Target, the GAIN-B domain of rat adhesion G protein-coupled receptor L3: DIVRENTDNIQLEVARLSTEGNLEDLKFPENTGHGSTIQLSANTLKQNGRNGEIRVAFVLYNNLGPYLSTENASMKLGTEAMSTNHSVIVNSPVITAAINKEFSNKVYLADPVVFTVKHIKQSEENFNPNCSFWSYSKRTMTGYWSTQGCRLLTTNKTHTTCSCNHLTNFAVLMAHVEVK

Starting design, a 72-residue minibinder: KKKKKKKKKKGKSGNYNPFFLFALLQLPESSAERVLDIIDPDYDKDEVKRIYEEKYKSGNNPPEIFKKFLKQ

Co-folded model of the target and the binder:
């Protein structure tokens, strides 16, 4: 069973998959021309099965970044970035991945999730990509971007690829310097 | 005095993070129900109806609603 939905603001896929057979890596979105993707390994799917099945949800949010605060973002800045006047922006779509009703909890994975995002702003004014997730507290109804458990795999002028040891809501944040 | 504000089973409908709730609210109610039938089939149908009634009455803009969920 699979449900796919697309609107102006989101692309969504949810699935109930059998873990009692051959499993392939699961990639979202399935078409590779979109520019941003997230992948769960077949081993992740098998290791997290319950009663011979796994329930998976992916959401890509096209326009959400500008509405999310970067206040208190837990960014790791390079020496050059710390010595320049800069601001922090969310420079990618947001991607949610969740399994087995664990929508409120950070689900830790032995085999990390890998995602690639296409940068929203593709200029030299944006640098120091940080693979981030939204750390959210239901008690205070507040959140911030954190890099804990995530690491940068590759980056270039158009795309950044990250690996994280948990499933949550991901994005790539960057430092931004206005150039005159 | 412990301000534990609630205790009971209503928390089940509040277990979705604000990102996922925002995503569901981008969909018509029937589509959201199909999604929930796959990923959380024991969902509280009455709570979903209440959420969609509130959305309809408010004429909600998804980005503004999302800000409310994150910054409260």
């Amino acid at each position: 069973d699979i449900v796919r939905e697309n609107t102006d603001n989101i692309q969504l896929e949810v699935a109930r998959l059998s873990t009692e057979g051959n499993l392939e890596d699961l990639k979202f979105p399935e078409n590779t021309g979109h520019g941003s993707t997230i992948q769960l390994s077949a081993n992740t799917l098998k290791q997290n099965g319950r009663n011979g099945e796994i329930r998976v949800a992916f959401v890509l949010y096209n326009n959400l970044g500008p509405y999310l605060s970067t206040e208190n973002a837990s960014m790791k800045l390079g020496t050059e970035a710390m010595s320049t006047n800069h601001s922090v922006i969310v420079n990618s779509p947001v991607i949610t991945a969740a399994i087995n009703k664990e929508f409120s909890n950070k689900v830790y994975l032995a085999d990390p999730v890998v995602f690639t995002v296409k940068h929203i702003k593709q200029s030299e004014e944006n640098f120091n990509p940080n693979c981030s997730f939204w750390s959210y507290s239901k008690r205070t109804m507040t959140g911030y971007w954190s890099t804990q458990g995530c690491r940068l795999l590759t980056t270039n002028k158009t795309h950044t690829t990250c690996s994280c040891n948990h499933l949550t809501n991901f994005a790539v944040l960057m430092a931004h310097v206005e150039v005159k | 005095k412990k301000k534990k504000k609630k205790k009971k089973k209503k928390g089940k409908s509040g277990n979705y993070n604000p990102f996922f709730l925002f995503a569901l609210l981008q969909l018509p109610e029937s589509s959201a129900e199909r999604v929930l039938d796959i990923i959380d089939p024991d969902y509280d149908k009455d709570e979903v109806k209440r959420i969609y009634e509130e959305k309809y009455k408010s004429g909600n803009n998804p980005p503004e609603i999302f800000k409310k969920f994150l910054k409260q």

The site is a largely hydrophobic strand surface (target I10, L12, V14, A57, V59 and Y61), bordered by E5, R55 and a loop carrying K101, F103 and S104. It continues into a patch formed by target L64, Y67, L68, W134 and Y136. The binder initially engages mostly through helices 1 and 2.

All structures and effects here are model predictions, untested by experiment. Each variant is built on and compared with the baseline, meaning the best design so far. Replacements are always in the binder, and target residues are marked as such.

P18L makes no appreciable difference to predicted complex formation. Neither proline nor leucine keeps a stable target contact from this spot in helix 1, so the larger side chain apparently has nothing to bury against. Binder D42 loses its salt bridge to target K101 without evident cost, and the baseline stays.

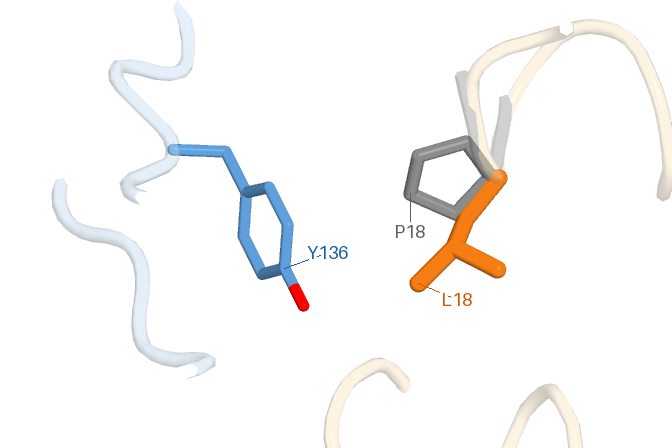
P18L beside target Y136, with the old side chain gray, the new one orange and the target blue. Here and below, any dashes link polar atoms that lie close in one sampled model; only those that persist from model to model count as bonds in the text.

As a result of L27H+I38V, predicted affinity falls. In a binder loop, H27 adds a hydrogen bond to the backbone of target E5 and reaches target T7 and L12. In helix 2, the shorter V38 lets go of target D1, I2 and R16. Lost packing may outweigh the new contacts, though either replacement could be responsible.

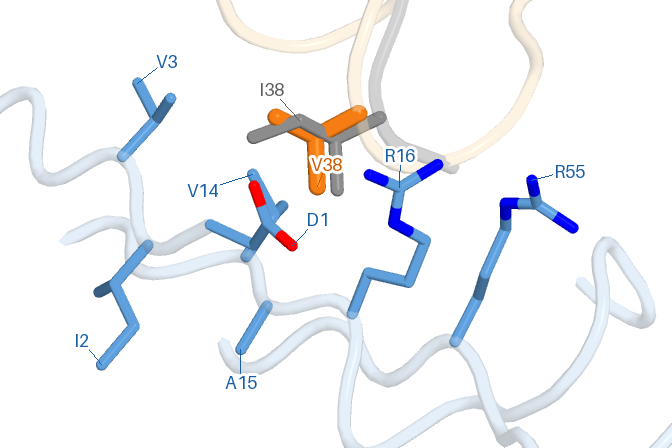
I38V among target D1, I2, V3, V14, A15, R16 and R55.

Introduced into the baseline, A23D produces a large loss in predicted binding. This helix 1 alanine rests against target V59 and Y61. The aspartate variant cannot be placed reliably, so its contacts are unknown, but burying a charge on a hydrophobic surface is a likely problem.

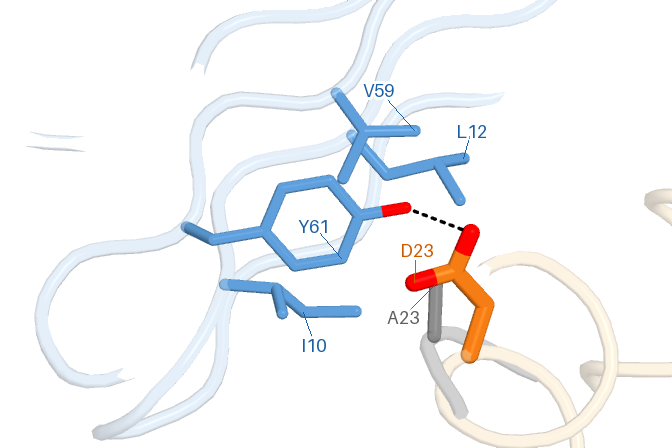
A23D with target I10, L12, V59 and Y61.

With F20E+V35M, modelled affinity is preserved, and the baseline stands. E20 in helix 1 still lies against target F103, while M35 in helix 2 keeps target V14 and adds L12. Either the phenylalanine contributes little or the two replacements offset each other.

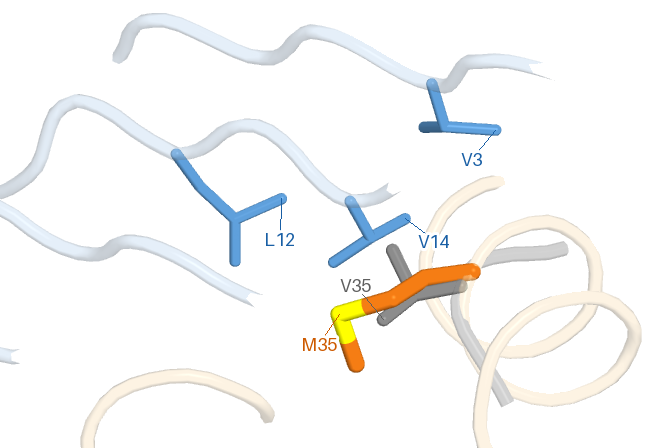
V35M near target V3, L12 and V14.

The predicted consequence of F20W for complex formation is a gain. Phenylalanine meets only target F103, whereas tryptophan also reaches target L12 and V59. The larger ring plausibly fills space between the target's loop and strands. This becomes the baseline.

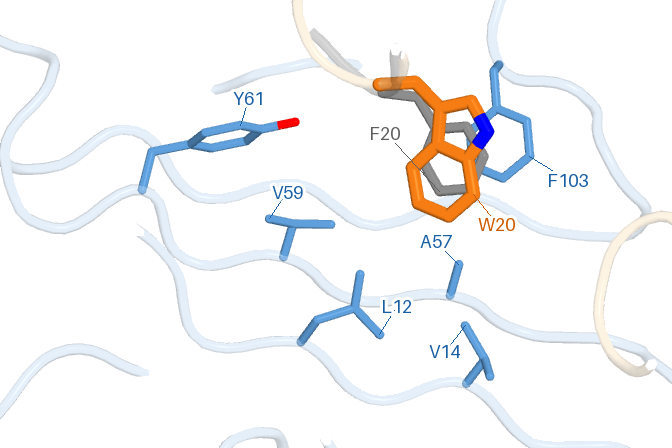
F20W with target L12, V14, A57, V59, Y61 and F103.

After F19L+K68L, computed affinity is neither gained nor lost, and neither replacement is kept. L19 in helix 1 gives up target V94 and W134 but retains its other neighbours and the backbone hydrogen bond to target Y61, which may be enough. In helix 4, K68 only grazes target M141, and leucine finds no lasting partner.

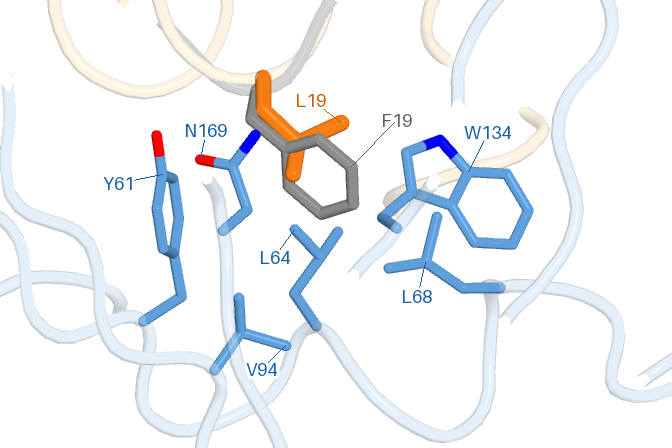
F19L among target Y61, L64, L68, V94, W134 and N169.

Q26N+I39V produces no net change in predicted binding and is not carried forward. The shorter amide in helix 1 still hydrogen-bonds to target N9 and touches target I10. V39 in helix 2 holds target V14 and F103 while releasing R55, V56 and A57, a reduction that seems tolerable in this pairing.

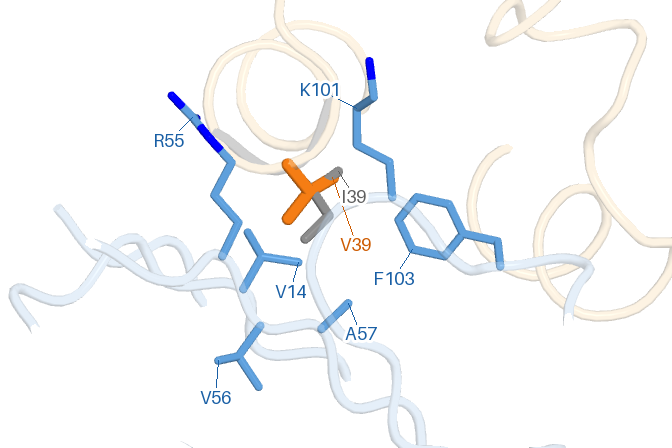
I39V with target V14, R55, V56, A57, K101 and F103.

Where N17D+S31R+I39M+L70Q is made, predicted affinity climbs, giving a new baseline. In the loop before helix 1, D17 trades a hydrogen bond to the backbone of target F103 for one to target S104. R31 in helix 2 forms a salt bridge with target E5, which serine hardly reaches. M39 and Q70 (helix 4) keep their predecessors' partners, while binder W20 loses target L12 and V59. The new polar pairings could explain the gain, but no replacement is isolated.

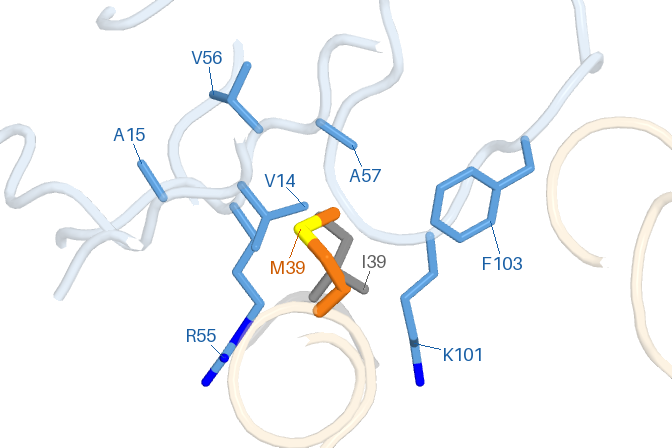
I39M beside target V14, R55, V56, A57 and F103.

For F22Y+P62Q, the computed effect on complex formation is a gain, and both join the baseline. Y22 in helix 1 adds target I10 to the N9, Y61 and L64 it already covers. Loop residue Q62 takes over from binder P63 against target Y67, and binder I65 now meets target Y136 and M141. The benefit may therefore come partly from helix 4 settling differently.

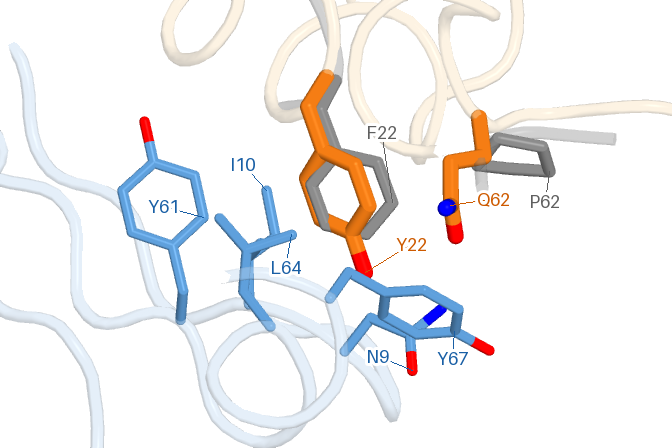
F22Y+P62Q with target N9, I10, Y61, L64 and Y67.

As a result of I65V+F66K+F69Y+Q72R, modelled affinity drops. These replacements span helix 4 and the tail. V65 shifts from target Y136 and M141 to L64, and K66 gives up the ring's packing against target L64, Y67 and L68. Y69 keeps most contacts, but R72 loses target T142 and the hydrogen bond to target G143. Poorer coverage of this patch is the likely shared cause.

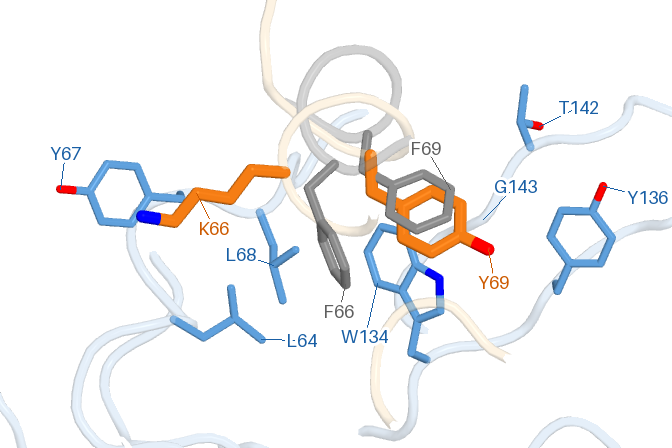
F69Y and F66K near target L64, Y67, L68, W134 and Y136.

Put into the baseline alone, I65S weakens predicted binding. Isoleucine lies against target Y136 and M141, while the small, polar serine holds no persistent contact. Binder D17 and Y22 lose contacts too, suggesting that hydrophobic bulk here helps seat the wider interface.

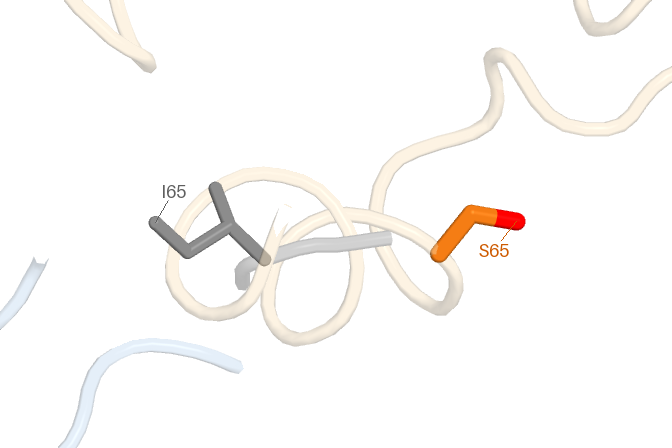
I65S, with the old binder overlaid on the new pose and no target residue near enough to draw.

With W20V, expected affinity slips. In the current baseline, tryptophan spans target A57 and F103, but valine reaches only F103, as phenylalanine and glutamate do in earlier designs. Reach toward the strands appears to matter more than hydrophobicity alone.

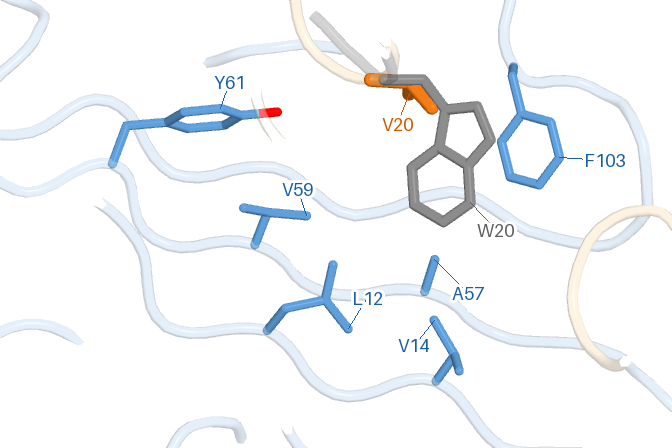
W20V with target L12, V14, A57, V59, Y61 and F103.

The predicted consequence of A23G+L27I is a loss in binding. Without its methyl group, position 23 leaves target V59 and only brushes target I10 and Y61. Glycine also tends to destabilize helices. Since I27 keeps leucine's contact with target E5, A23G is the likelier cause, though it is not tested alone.

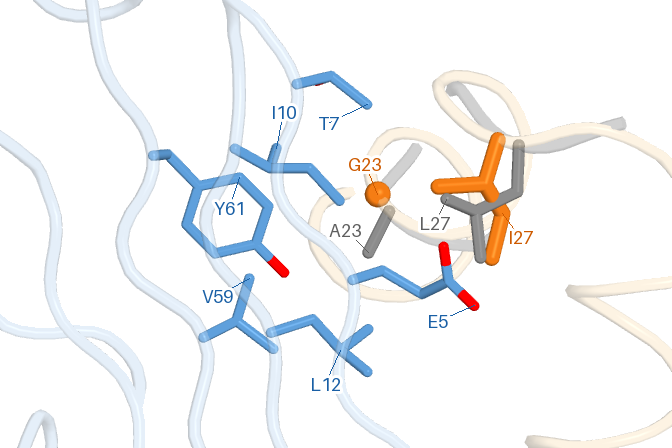
A23G+L27I beside target E5, T7, I10, L12, V59 and Y61.

Following F19Y+F66M, computed affinity declines. Y19 gains a hydrogen bond to target W134 and touches target Y136, but stops packing against target Y61 and N169. M66 merely skims target L64, where phenylalanine covers L64, Y67 and L68. The new hydrogen bond apparently cannot make up for the lost aromatic packing.

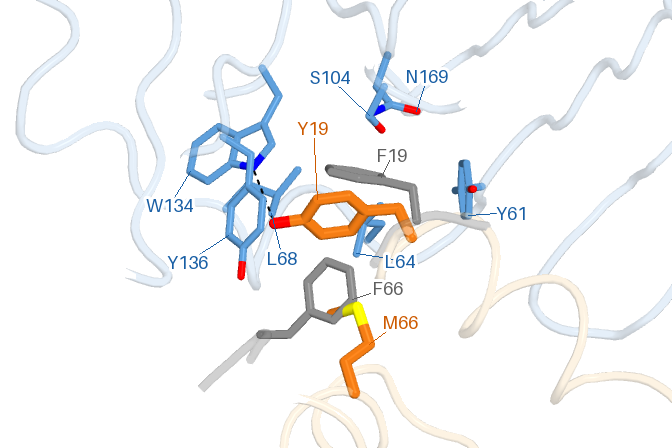
F19Y+F66M among target Y61, L64, L68, W134, Y136 and N169.

Introduced into the baseline, D17N+W20F+M39I+Q70L produces a loss in predicted binding. Each replacement restores a starting residue. N17 swaps its hydrogen bond from target S104 back to F103, F20 no longer reaches target A57, and I39 loses target R55 and V56. L70 lacks the hydrogen bonds to the backbone of target P66 and Y67. This agrees with the earlier gains without separating their sources.

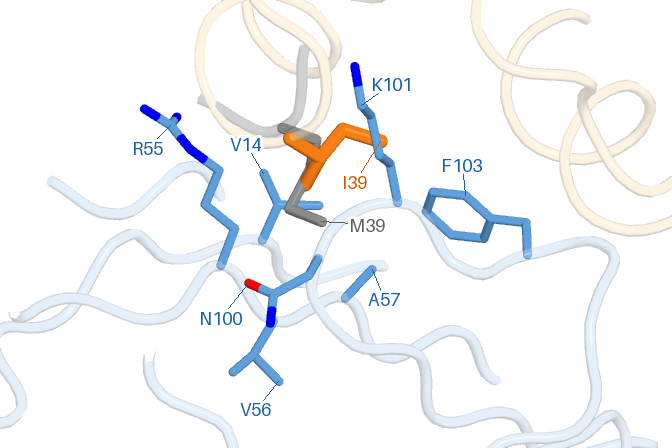
M39I with target V14, R55, V56, A57 and F103.

Where D17E+Y22T+M39Q+Q72M is made, modelled affinity slips. T22 retains only a glancing contact with target Y61, and polar Q39 leaves the strands, keeping just target F103. E17 hydrogen-bonds to target N169 instead of S104, and M72 exchanges target T142 and G143 for Y136. Reduced packing at 22 and 39 is a reasonable explanation, although all four may contribute.

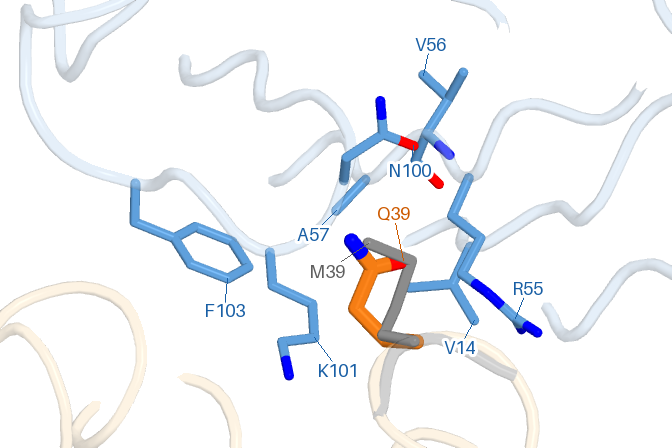
M39Q near target V14, R55, V56, A57 and F103.

For A23F, the predicted effect on complex formation is a loss. Phenylalanine keeps target V59 and Y61 and adds I10 and L12, so its own contacts do not explain the result. The ring may wedge the partners apart, which would fit binder Y22 losing target N9 and binder Q72 losing target T142.

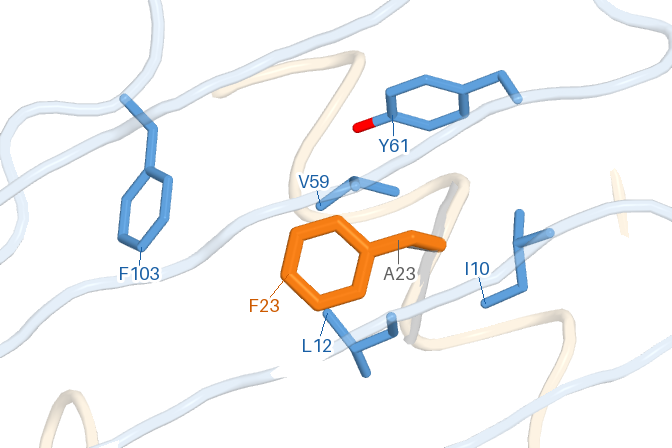
A23F with target I10, L12, V59, Y61 and F103.

The best design overall carries N17D+F20W+F22Y+S31R+I39M+P62Q+L70Q. It is predicted to bind far better than the start, with a confidently modelled interface.

Its sequence: KKKKKKKKKKGKSGNYDPFWLYALLQLPESRAERVLDIMDPDYDKDEVKRIYEEKYKSGNNQPEIFKKFQKQ

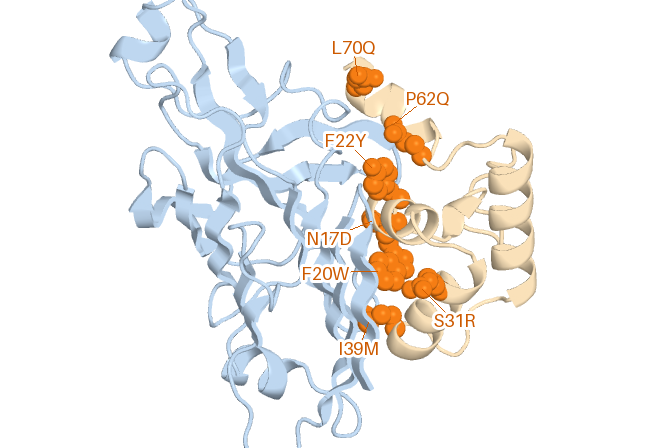
The final complex, with the target pale blue, the binder pale orange and side chains that differ from the start as orange spheres.

For this target, the predictions favor a helix 1 with large aromatics around one small residue. Tryptophan at 20 and alanine at 23 have the clearest support from single replacements: the first links target F103 to the strands, and the second fits against target V59 and Y61. Binder F19 and Y22 cover target Y61 and L64, with leucine apparently tolerated at 19.

Helix 4 does best with hydrophobic bulk, namely I65 against target Y136 and M141 and, judging from combined replacements, F66 against target L64, Y67 and L68. On similarly combined evidence, helix 2 suits nonpolar side chains at 35, 38 and 39 over target V14. The favored rim is polar, with D17 facing target S104, R31 facing target E5, and Q62 and Q70 beside target Y67, though none is credited individually.

The predictions argue against aspartate, a large ring or probably glycine at 23, a smaller residue at 20, and serine at 65. Variants that strip packing from 22, 38 or 66, or make 39 polar, also fare worse.